# Reading an antibody interface, one mutant at a time

The target is a ribbon-helix-helix domain-containing protein from Alphaproteobacteria: MSLIKRSFSLSGHRTSVALEPEFWTMLTNIASGQSQTLAQLIAMVDASRNPDRPLASALRVLALEAALRMAGIKQAEQS

The starting binder is an antibody Fv: VH: EVTLKESGPALVKPTQTLTLTCTFSGFSLNKIGLSLGWIRQPPGKALEWLANIFSNDEKSYNPSLKNRLTISKDTSKNQVVLTMTNMDPVDTATYYCARLEFFELDVWGQGTMVTVSS VL: DIQMTQSPSSLSASVGDRVTITCLASEDINNLLAWYQQKPGKAPKLLIYAASNLASGVPSRFSGSGSGTDYTLTISSLQPEDFATYYCQQSGGRALTFGGGTKVEIK

Computed backbone of the complex, before any changes:
């Protein structure tokens, strides 16, 4: 369960993100399902996150939300 | 209630540019994992995905049509706009706006039929 | 692009029949498969997501199964309102792609 580090160009800055392999797998699936590259997904999460929330944390939570949906565990729908 | 409604011309001449508008309500396009997109269906044929747009203005396009498509949004009007250049009679189809939630299209508009003919 | 091969393209069945529709993906799609029902003149309606989960309000006679490249939609006891065209859709690849459709007709 070691962290895997990947580097991305985000808003003109190189940023390294280290996540466990299971999270990289899920983030890759999310990107594919949205017809995006992994880099595009990472950039989108970075741009939309609360600045007080670390990028790695935002990515792990996104991966968790997707996994819960795949398991049929549905949160209340927005209206 | 979440709703999507397509609007645009019913008839387009070959070589013209098609512009379609999707007006949405009942949700905000403000979450990762949500996007709005366009799917078309020629009469009696299968569904074909065209494009999606995300809350941060990132865009995804069907690779076979990428050079003909532009998708944009106006969040102040709750609208997503698709432009498709150089229309041809084979592009005759019903065009749907739909919401993608992670991996599936969970809400669809009623569709708008576009005929491309001289 | 991941190609989806859906079979059969059409079938005729009677009310009460068990109906099975198959989709084969050209590569592993990790259960990222949805099923839609479409009636004439109407937009598609989501039935099944993530291969096996029933969408809200969908009757329990519908079920989805499969993994990897092979996926199946089953209607355990066909009802009159189930005569429609069914589509699978994968989201495991970069482009969303749909199966060719299966038209279910009354016998």
């Amino acid at each position: 369960m070691s962290l895997i580090k990947r580097s991305f160009s985000l808003s003109g800055h190189r940023t390294s993100v280290a996540l466990e392999p299971e999270f990289w797998t899920m983030l890759t699936n999310i990107a594919s399902g949205q017809s995006q590259t992994l880099a595009q997904l990472i950039a989108m999460v970075d741009a939309s996150r609360n600045p007080d929330r670390p990028l790695a944390s935002a990515l792990r939570v996104l991966a968790l939300e997707a996994a819960l949906r795949m398991a049929g565990i549905k949160q209340a729908e927005q209206s | 209630e979440v709703t999507l409604k397509e609007s645009g011309p019913a008839l387009v001449k070959p070589t013209q540019t098609l512009t379609l508008t999707c007006t949405f309500s009942g949700f905000s396009l403000n979450k990762i994992g949500l996007s709005l997109g366009w799917i078309r269906q020629p009469p009696g044929k299968a569904l074909e995905w065209l494009a999606n747009i995300f809350s941060n203005d990132e865009k995804s396009y069907n690779p076979s049509l990428k050079n003909r498509l532009t998708i944009s949004k106006d969040t102040s009007k709750n609208q997503v706009v698709l432009t498709m250049t150089n229309m041809d009679p084979v592009d005759t189809a019903t065009y749907y706006c739909a919401r993608l939630e992670f991996f599936e299209l969970d809400v669809w508009g009623q569709g708008t039929m576009v005929t491309v003919s001289s | 692009d991941i190609q989806m091969t859906q079979s059969p393209s059409s079938l005729s069945a009677s009310v009460g029949d068990r109906v099975t529709i198959t989709c084969l993906a050209s590569e592993d799609i990790n259960n990222l498969l949805a099923w839609y029902q479409q009636k004439p003149g109407k937009a598609p309606k989501l039935l099944i997501y993530a291969a096996s989960n029933l969408a809200s309000g969908v009757p329990s006679r519908f079920s989805g199964s499969g993994s990897g490249t092979d996926y199946t939609l089953t209607i355990s006891s066909l009802q009159p309102e189930d005569f429609a065209t069914y589509y699978c859709q994968q989201s495991g690849g970069r482009a969303l792609t749909f199966g060719g459709g299966t038209k279910v007709e009354i016998k």

Numbering runs sequentially along each chain, without an antibody numbering scheme. Binder residues are marked heavy or light. All structures and outcomes here come from computation, not measurement.

The site has two neighbouring parts. One is a polar turn, where a target helix ends in Gly33 and Gln34 and runs into a loop at Ser35 and Gln36. The other is a helical surface carrying the target's nonpolar Ile30, Met44, Leu62, Ala66 and Met70, with Arg69 alongside.

Each mutant is built on and compared with the reference, meaning the best design so far.

## The heavy CDR3 loop

Problem: Should heavy L100N go into the affinity-maturation round?

Solution: Yes; it is predicted to boost binding. Heavy Leu100 only rests against target Gln34, whereas asparagine hydrogen-bonds to that residue and to the backbone of target Gly33. Heavy Ser35, Asn52 and Phe102 also gain hydrogen bonds to target Gln34. A small amide apparently suits this polar turn better than a hydrocarbon does, and L100N joins the reference.

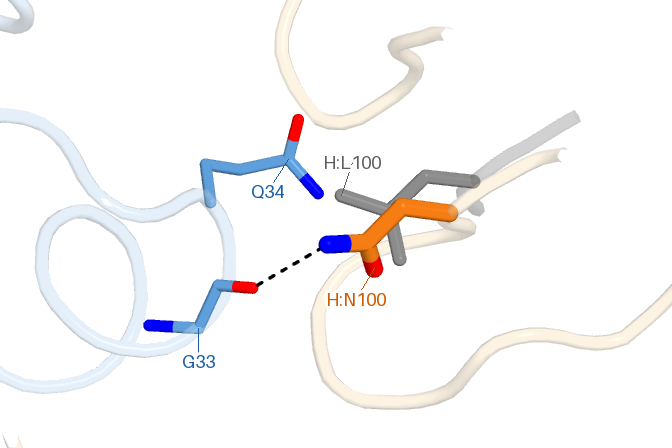
Heavy L100N beside target Gly33 and Gln34, with the old side chain gray, the new one orange and target residues blue. Here and below, any dashes link polar atoms that lie close in one sampled model; only those that persist from model to model count as bonds in the text.

Problem: Would you keep the heavy F103K mutant or drop it?

Solution: Drop it; predicted binding suffers badly. Heavy Phe103 lies against target Asn29, Ile30, Ala66 and Met70, and with lysine the complex has no reliable arrangement. Putting a charge on this largely nonpolar patch is the likely cost.

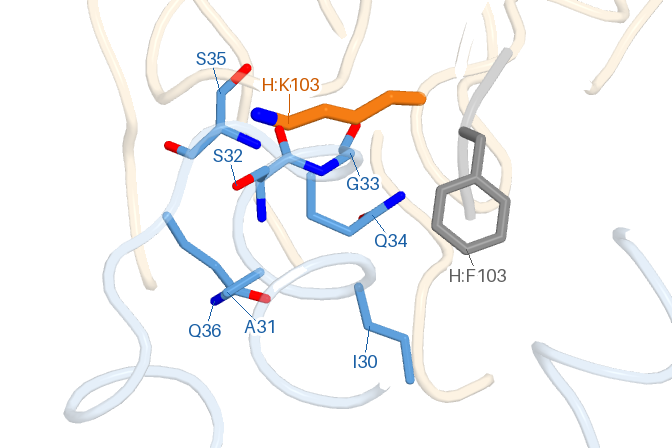
Heavy F103K overlaid on the reference pose, near target Ile30 through Gln36.

## Heavy CDR2 and the light-chain contacts

Problem: Which tag fits heavy N52R and N56D with light L32I: better, worse or tie?

Solution: Worse, by a wide predicted margin. In the reference, heavy Asn52 bonds to the target's Gln34 backbone, heavy Asn56 touches target Met44, and light Leu32 meets target Asn29 and Met70. The mutant cannot be placed with confidence. Arginine may crowd the turn, but its effect is not isolated.

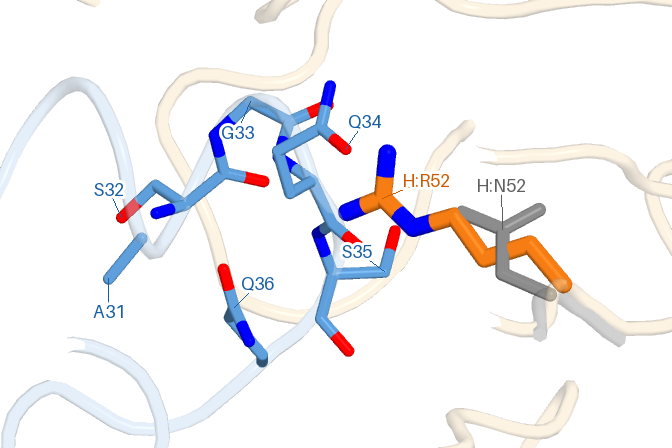
Heavy N52R overlaid on the reference pose, near target Ala31 through Gln36.

Problem: Frankly, is heavy K31D with light Y49F and S91G bad news for binding?

Solution: Yes, modelled binding falls sharply. Heavy position 31 has no steady contact either way, and light Phe49 still meets target Arg69. Light Gly91 keeps the backbone bond to target Gly33 but loses serine's packing there. Heavy Ser35, Asn52 and Asn100 all lose their bonds to target Gln34, which may explain the drop.

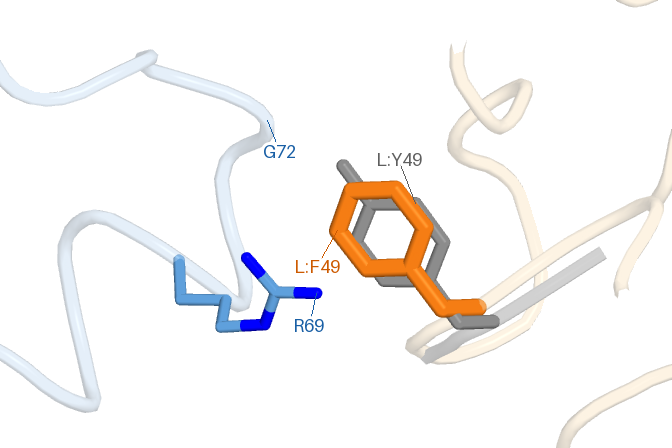
Light Y49F beside target Arg69 and Gly72.

Problem: How do heavy N52T and K59T change affinity for the target?

Solution: They leave predicted affinity about the same. Heavy Thr52 gives up asparagine's bond to the target's Gln34 backbone, while heavy position 59 goes from grazing target Gln40 to bonding with it through its own backbone. The changes may cancel, or both may matter little. The reference stays.

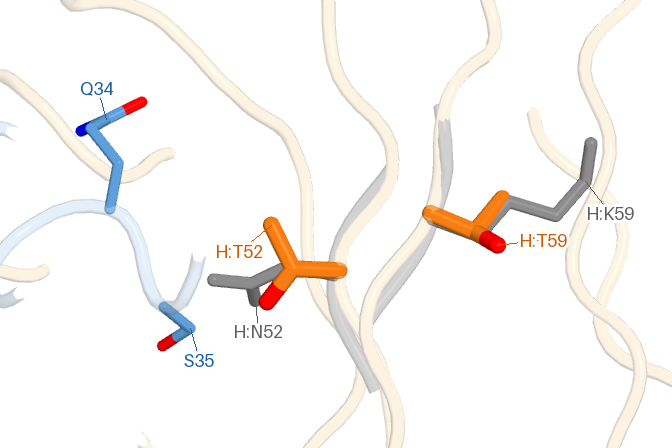
Heavy N52T and K59T, with target Gln34 and Ser35.

## The patch around target Met70

Problem: Does heavy F103L belong in the affinity-maturation round?

Solution: No; it is predicted to undermine binding severely. Leucine keeps the contact with target Met70 but loses Asn29, Ile30 and Ala66, and light Arg94 loses its bond to target Ser35. Being nonpolar seems insufficient here: the patch probably needs the breadth of a ring.

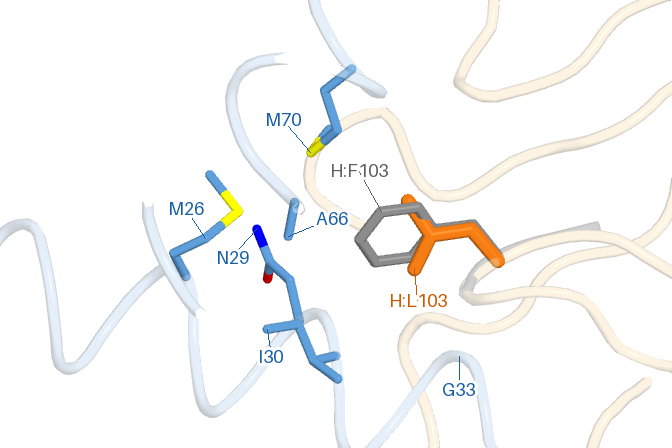
Heavy F103L among target Asn29, Ile30, Ala66 and Met70.

Problem: Would you keep or drop heavy F103L paired with light L96N?

Solution: Drop it; computed binding is far weaker. Heavy Leu103 reaches only target Gly33 and Met70, and light position 96 merely brushes the turn before and after. Heavy Ser35, Asn52 and Asn100 also lose their bonds to target Gln34. Nothing appears to make up for the missing ring.

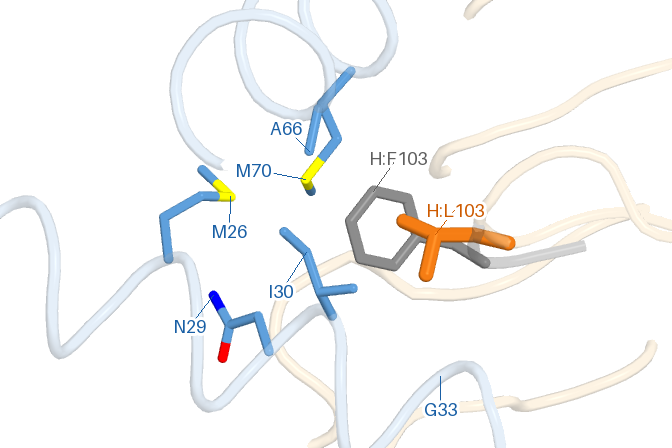
Heavy F103L in the paired mutant, with target Ile30, Gly33, Ala66 and Met70.

## Around the turn and target Arg69

Problem: Is heavy S35E with light Y49R and R94P better, worse or a tie?

Solution: Far worse in the prediction, with no dependable pose. In the reference, heavy Ser35 bonds to target Gln34, light Tyr49 lies against target Arg69, and the backbone of light Arg94 bonds to target Ser35. Any replacement could be responsible: glutamate adds bulk and charge, arginine faces a like charge, and proline constrains the backbone.

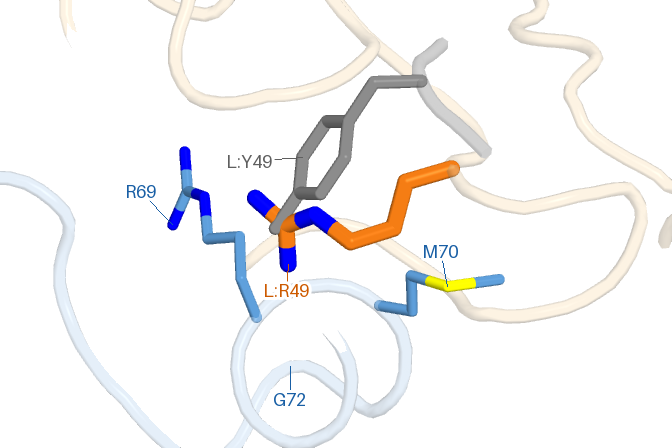
Light Y49R beside target Arg69, Met70 and Gly72.

Problem: Do heavy S35L and N52E spell trouble for binding?

Solution: Yes, predicted binding suffers greatly. Both original residues hydrogen-bond to target Gln34, and the mutant yields no trustworthy complex. Leucine's side chain cannot form such a bond, and glutamate may bring an unwelcome charge to the turn.

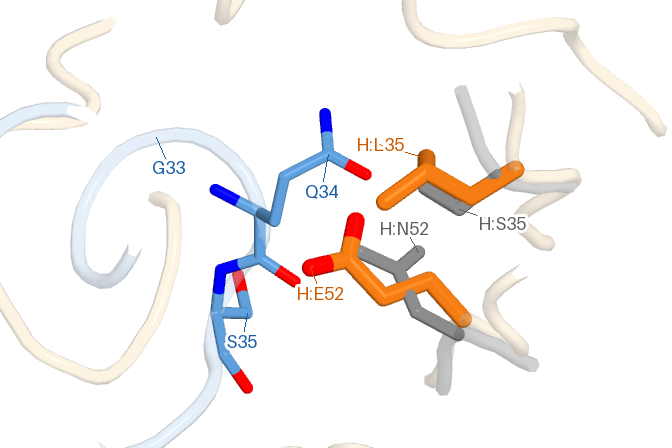
Heavy S35L and N52E overlaid on the reference pose, with target Gly33, Gln34 and Ser35.

Problem: What do heavy F54H, E58N and E104D do to affinity?

Solution: They are predicted to raise it. Heavy His54 keeps phenylalanine's contacts with target Gln34 and Gln36, loses Met44, and adds a bond to the Gln34 backbone as heavy Asn52 loses its own. Heavy position 58 still only skims the target, and heavy Asp104 preserves the salt bridge to target Arg69. A ring that can hydrogen-bond plausibly suits the turn, though the credit belongs to the set. All three enter the reference.

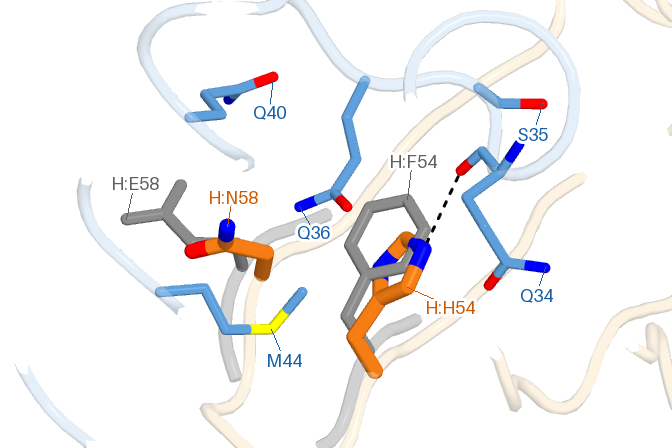
Heavy F54H and E58N near target Gln34, Gln36, Gln40 and Met44.

Problem: Should heavy N52S and F102R go forward into maturation?

Solution: No; they are expected to weaken binding. Heavy Arg102 gains a salt bridge to target Glu65 but gives up phenylalanine's contacts with target Ile30, Leu62 and Ala66. Heavy Glu101 loses its bridge to target Arg69, while heavy position 52 loses only a faint touch. The new charge pair apparently cannot repay these losses.

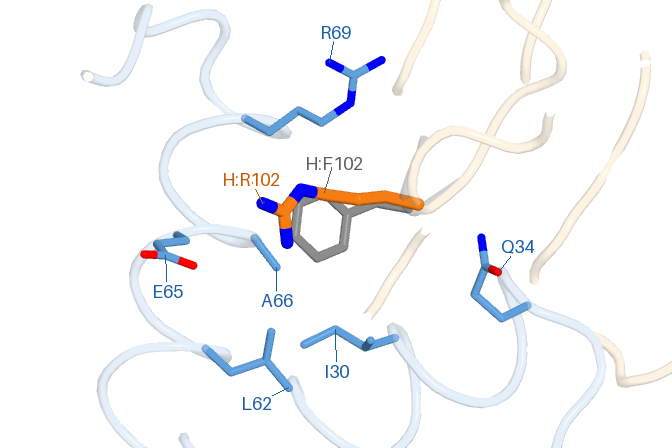
Heavy F102R among target Ile30, Leu62, Glu65, Ala66 and Arg69.

Problem: Would you keep or drop heavy S35Y and N100Q with light S91H?

Solution: Drop it; modelled binding is much poorer. Heavy Tyr35 and Gln100 both lose their predecessors' hydrogen bonds to target Gln34, and heavy His54 lets go of it too. The tyrosine now bonds to target Gln36, and light His91 still bonds to target Gly33. All three side chains are larger, which probably upsets the fit around the turn.

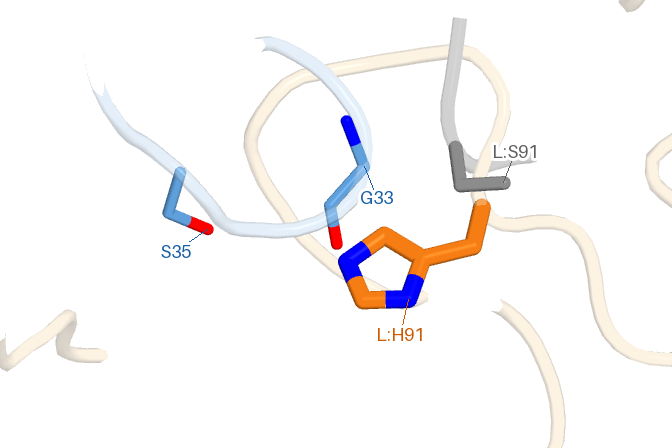
Light S91H beside target Gly33 and Ser35.

## The heavy-chain rings

Problem: How would you tag heavy N52T with F103R: better, worse or tie?

Solution: Worse, with a large predicted loss and no credible pose. Heavy Asn52 hardly touches the turn in this reference, and threonine was tolerated there in an earlier pair. Suspicion therefore falls on swapping heavy Phe103 for a charge beside target Ile30, Ala66 and Met70.

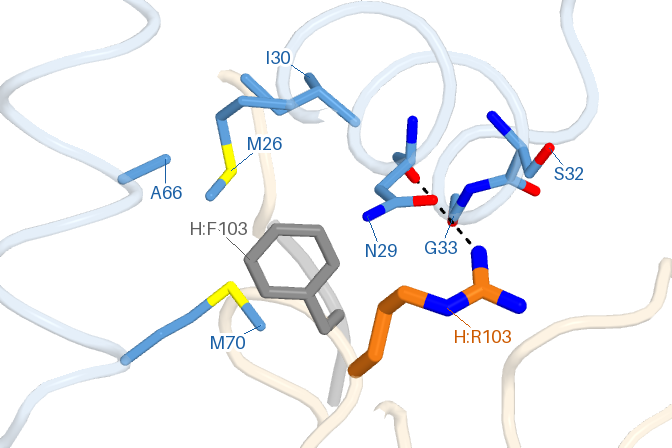
Heavy F103R with target Met26, Asn29, Ile30, Ala66 and Met70.

Problem: Is heavy H54Q bad news for binding?

Solution: No, the prediction is neutral. Glutamine keeps the contacts with target Gln34 and Gln36 and adds Met44. Histidine's bond to the target's Gln34 backbone disappears, but heavy Asn52 regains one, so these neighbours may cover for each other. The reference retains histidine.

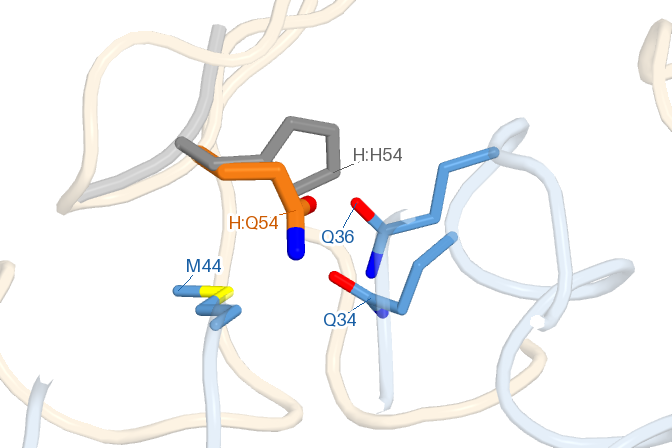
Heavy H54Q beside target Gln34, Gln36 and Met44.

Problem: How does heavy F103R with light R94H change affinity?

Solution: It lowers predicted affinity steeply, leaving no reliable complex to inspect. Light Arg94 had lain along target Ser35, Gln36 and Thr37, so its loss may contribute. Removing the heavy Phe103 ring from its nonpolar patch could be enough by itself, given the earlier mutants.

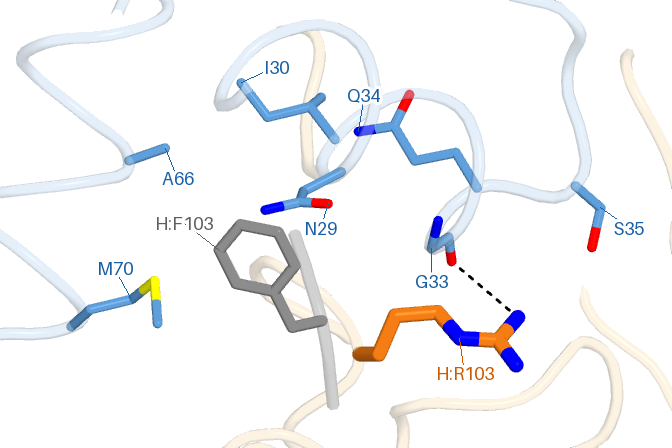
Heavy F103R with target Ile30, Gly33, Gln34, Ala66 and Met70.

## The edges of the site

Problem: Should heavy D104G with light L32G enter the maturation round?

Solution: No; the pair is predicted to undermine binding. Heavy position 104 loses its salt bridge to target Arg69, and light position 32 its packing against target Asn29 and Met70. Light Asn53 also loses its bond to the target's Met70 backbone. Glycine has no side chain to supply such contacts and may loosen both loops.

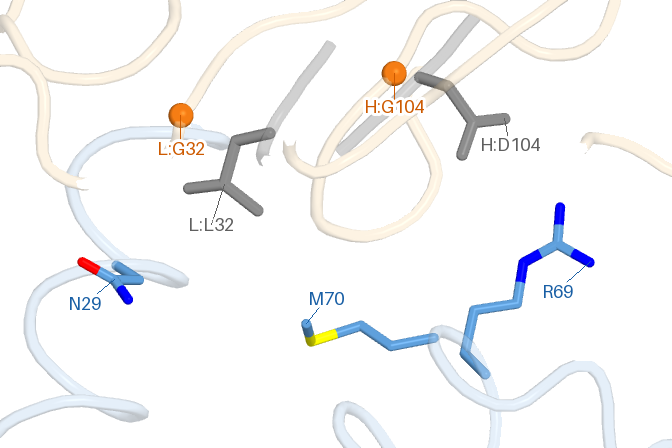
Light L32G and heavy D104G near target Asn29, Arg69 and Met70.

Problem: Would you keep or drop heavy S55V with light Y49L?

Solution: Keep it; predicted binding improves. Heavy Val55 loses serine's faint touch on target Met44, and light Leu49 holds on to target Arg69 but not Gly72. These direct contacts do not explain the gain. It may be indirect, since heavy Asn58 now meets target Met44 and heavy Ser60 bonds to target Gln36. Both replacements are carried forward.

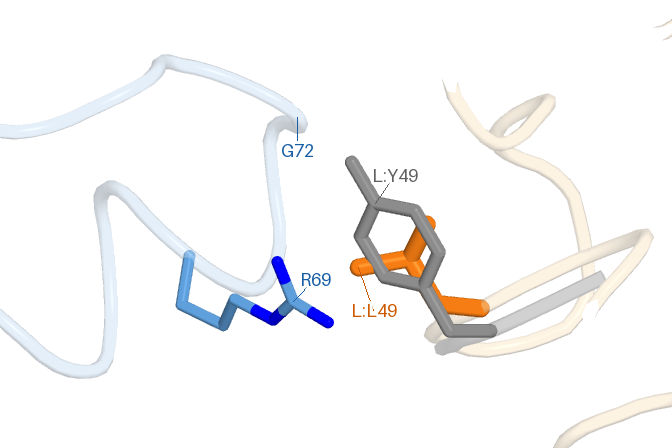
Light Y49L beside target Arg69 and Gly72.

## The whole interface

The best design combines heavy F54H, S55V, E58N, L100N and E104D with light Y49L. It is predicted to bind far better than the start, with a confidently modelled interface.

Its sequences are: VH: EVTLKESGPALVKPTQTLTLTCTFSGFSLNKIGLSLGWIRQPPGKALEWLANIHVNDNKSYNPSLKNRLTISKDTSKNQVVLTMTNMDPVDTATYYCARNEFFDLDVWGQGTMVTVSS VL: DIQMTQSPSSLSASVGDRVTITCLASEDINNLLAWYQQKPGKAPKLLILAASNLASGVPSRFSGSGSGTDYTLTISSLQPEDFATYYCQQSGGRALTFGGGTKVEIK

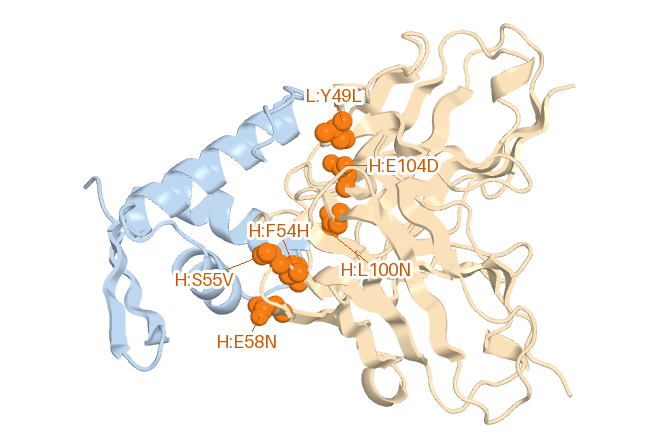
The final complex, with the target pale blue, the binder pale orange and side chains that differ from the start as orange spheres.

At the target's Gly33 to Gln36 turn, the predictions favor compact hydrogen-bonding partners: heavy Asn100 and Ser35, with histidine or glutamine at heavy position 54. Light Ser91 and Arg94 add bonds through their backbones.

On the helices, they favor aromatic rings at heavy positions 102 and 103, covering target Ile30, Leu62, Ala66 and Met70, flanked by heavy Ile32 and light Leu32. Target Arg69 pairs with acidic residues at heavy positions 101 and 104, and leucine suffices beside it at light position 49.

The clearest thing to avoid is trading heavy Phe103 for leucine or a positive charge. With less certainty, because the replacements came in groups, the predictions also disfavor arginine at heavy 102, bulk at heavy 35, charge at heavy 52, and glycine in place of side chains that touch the target.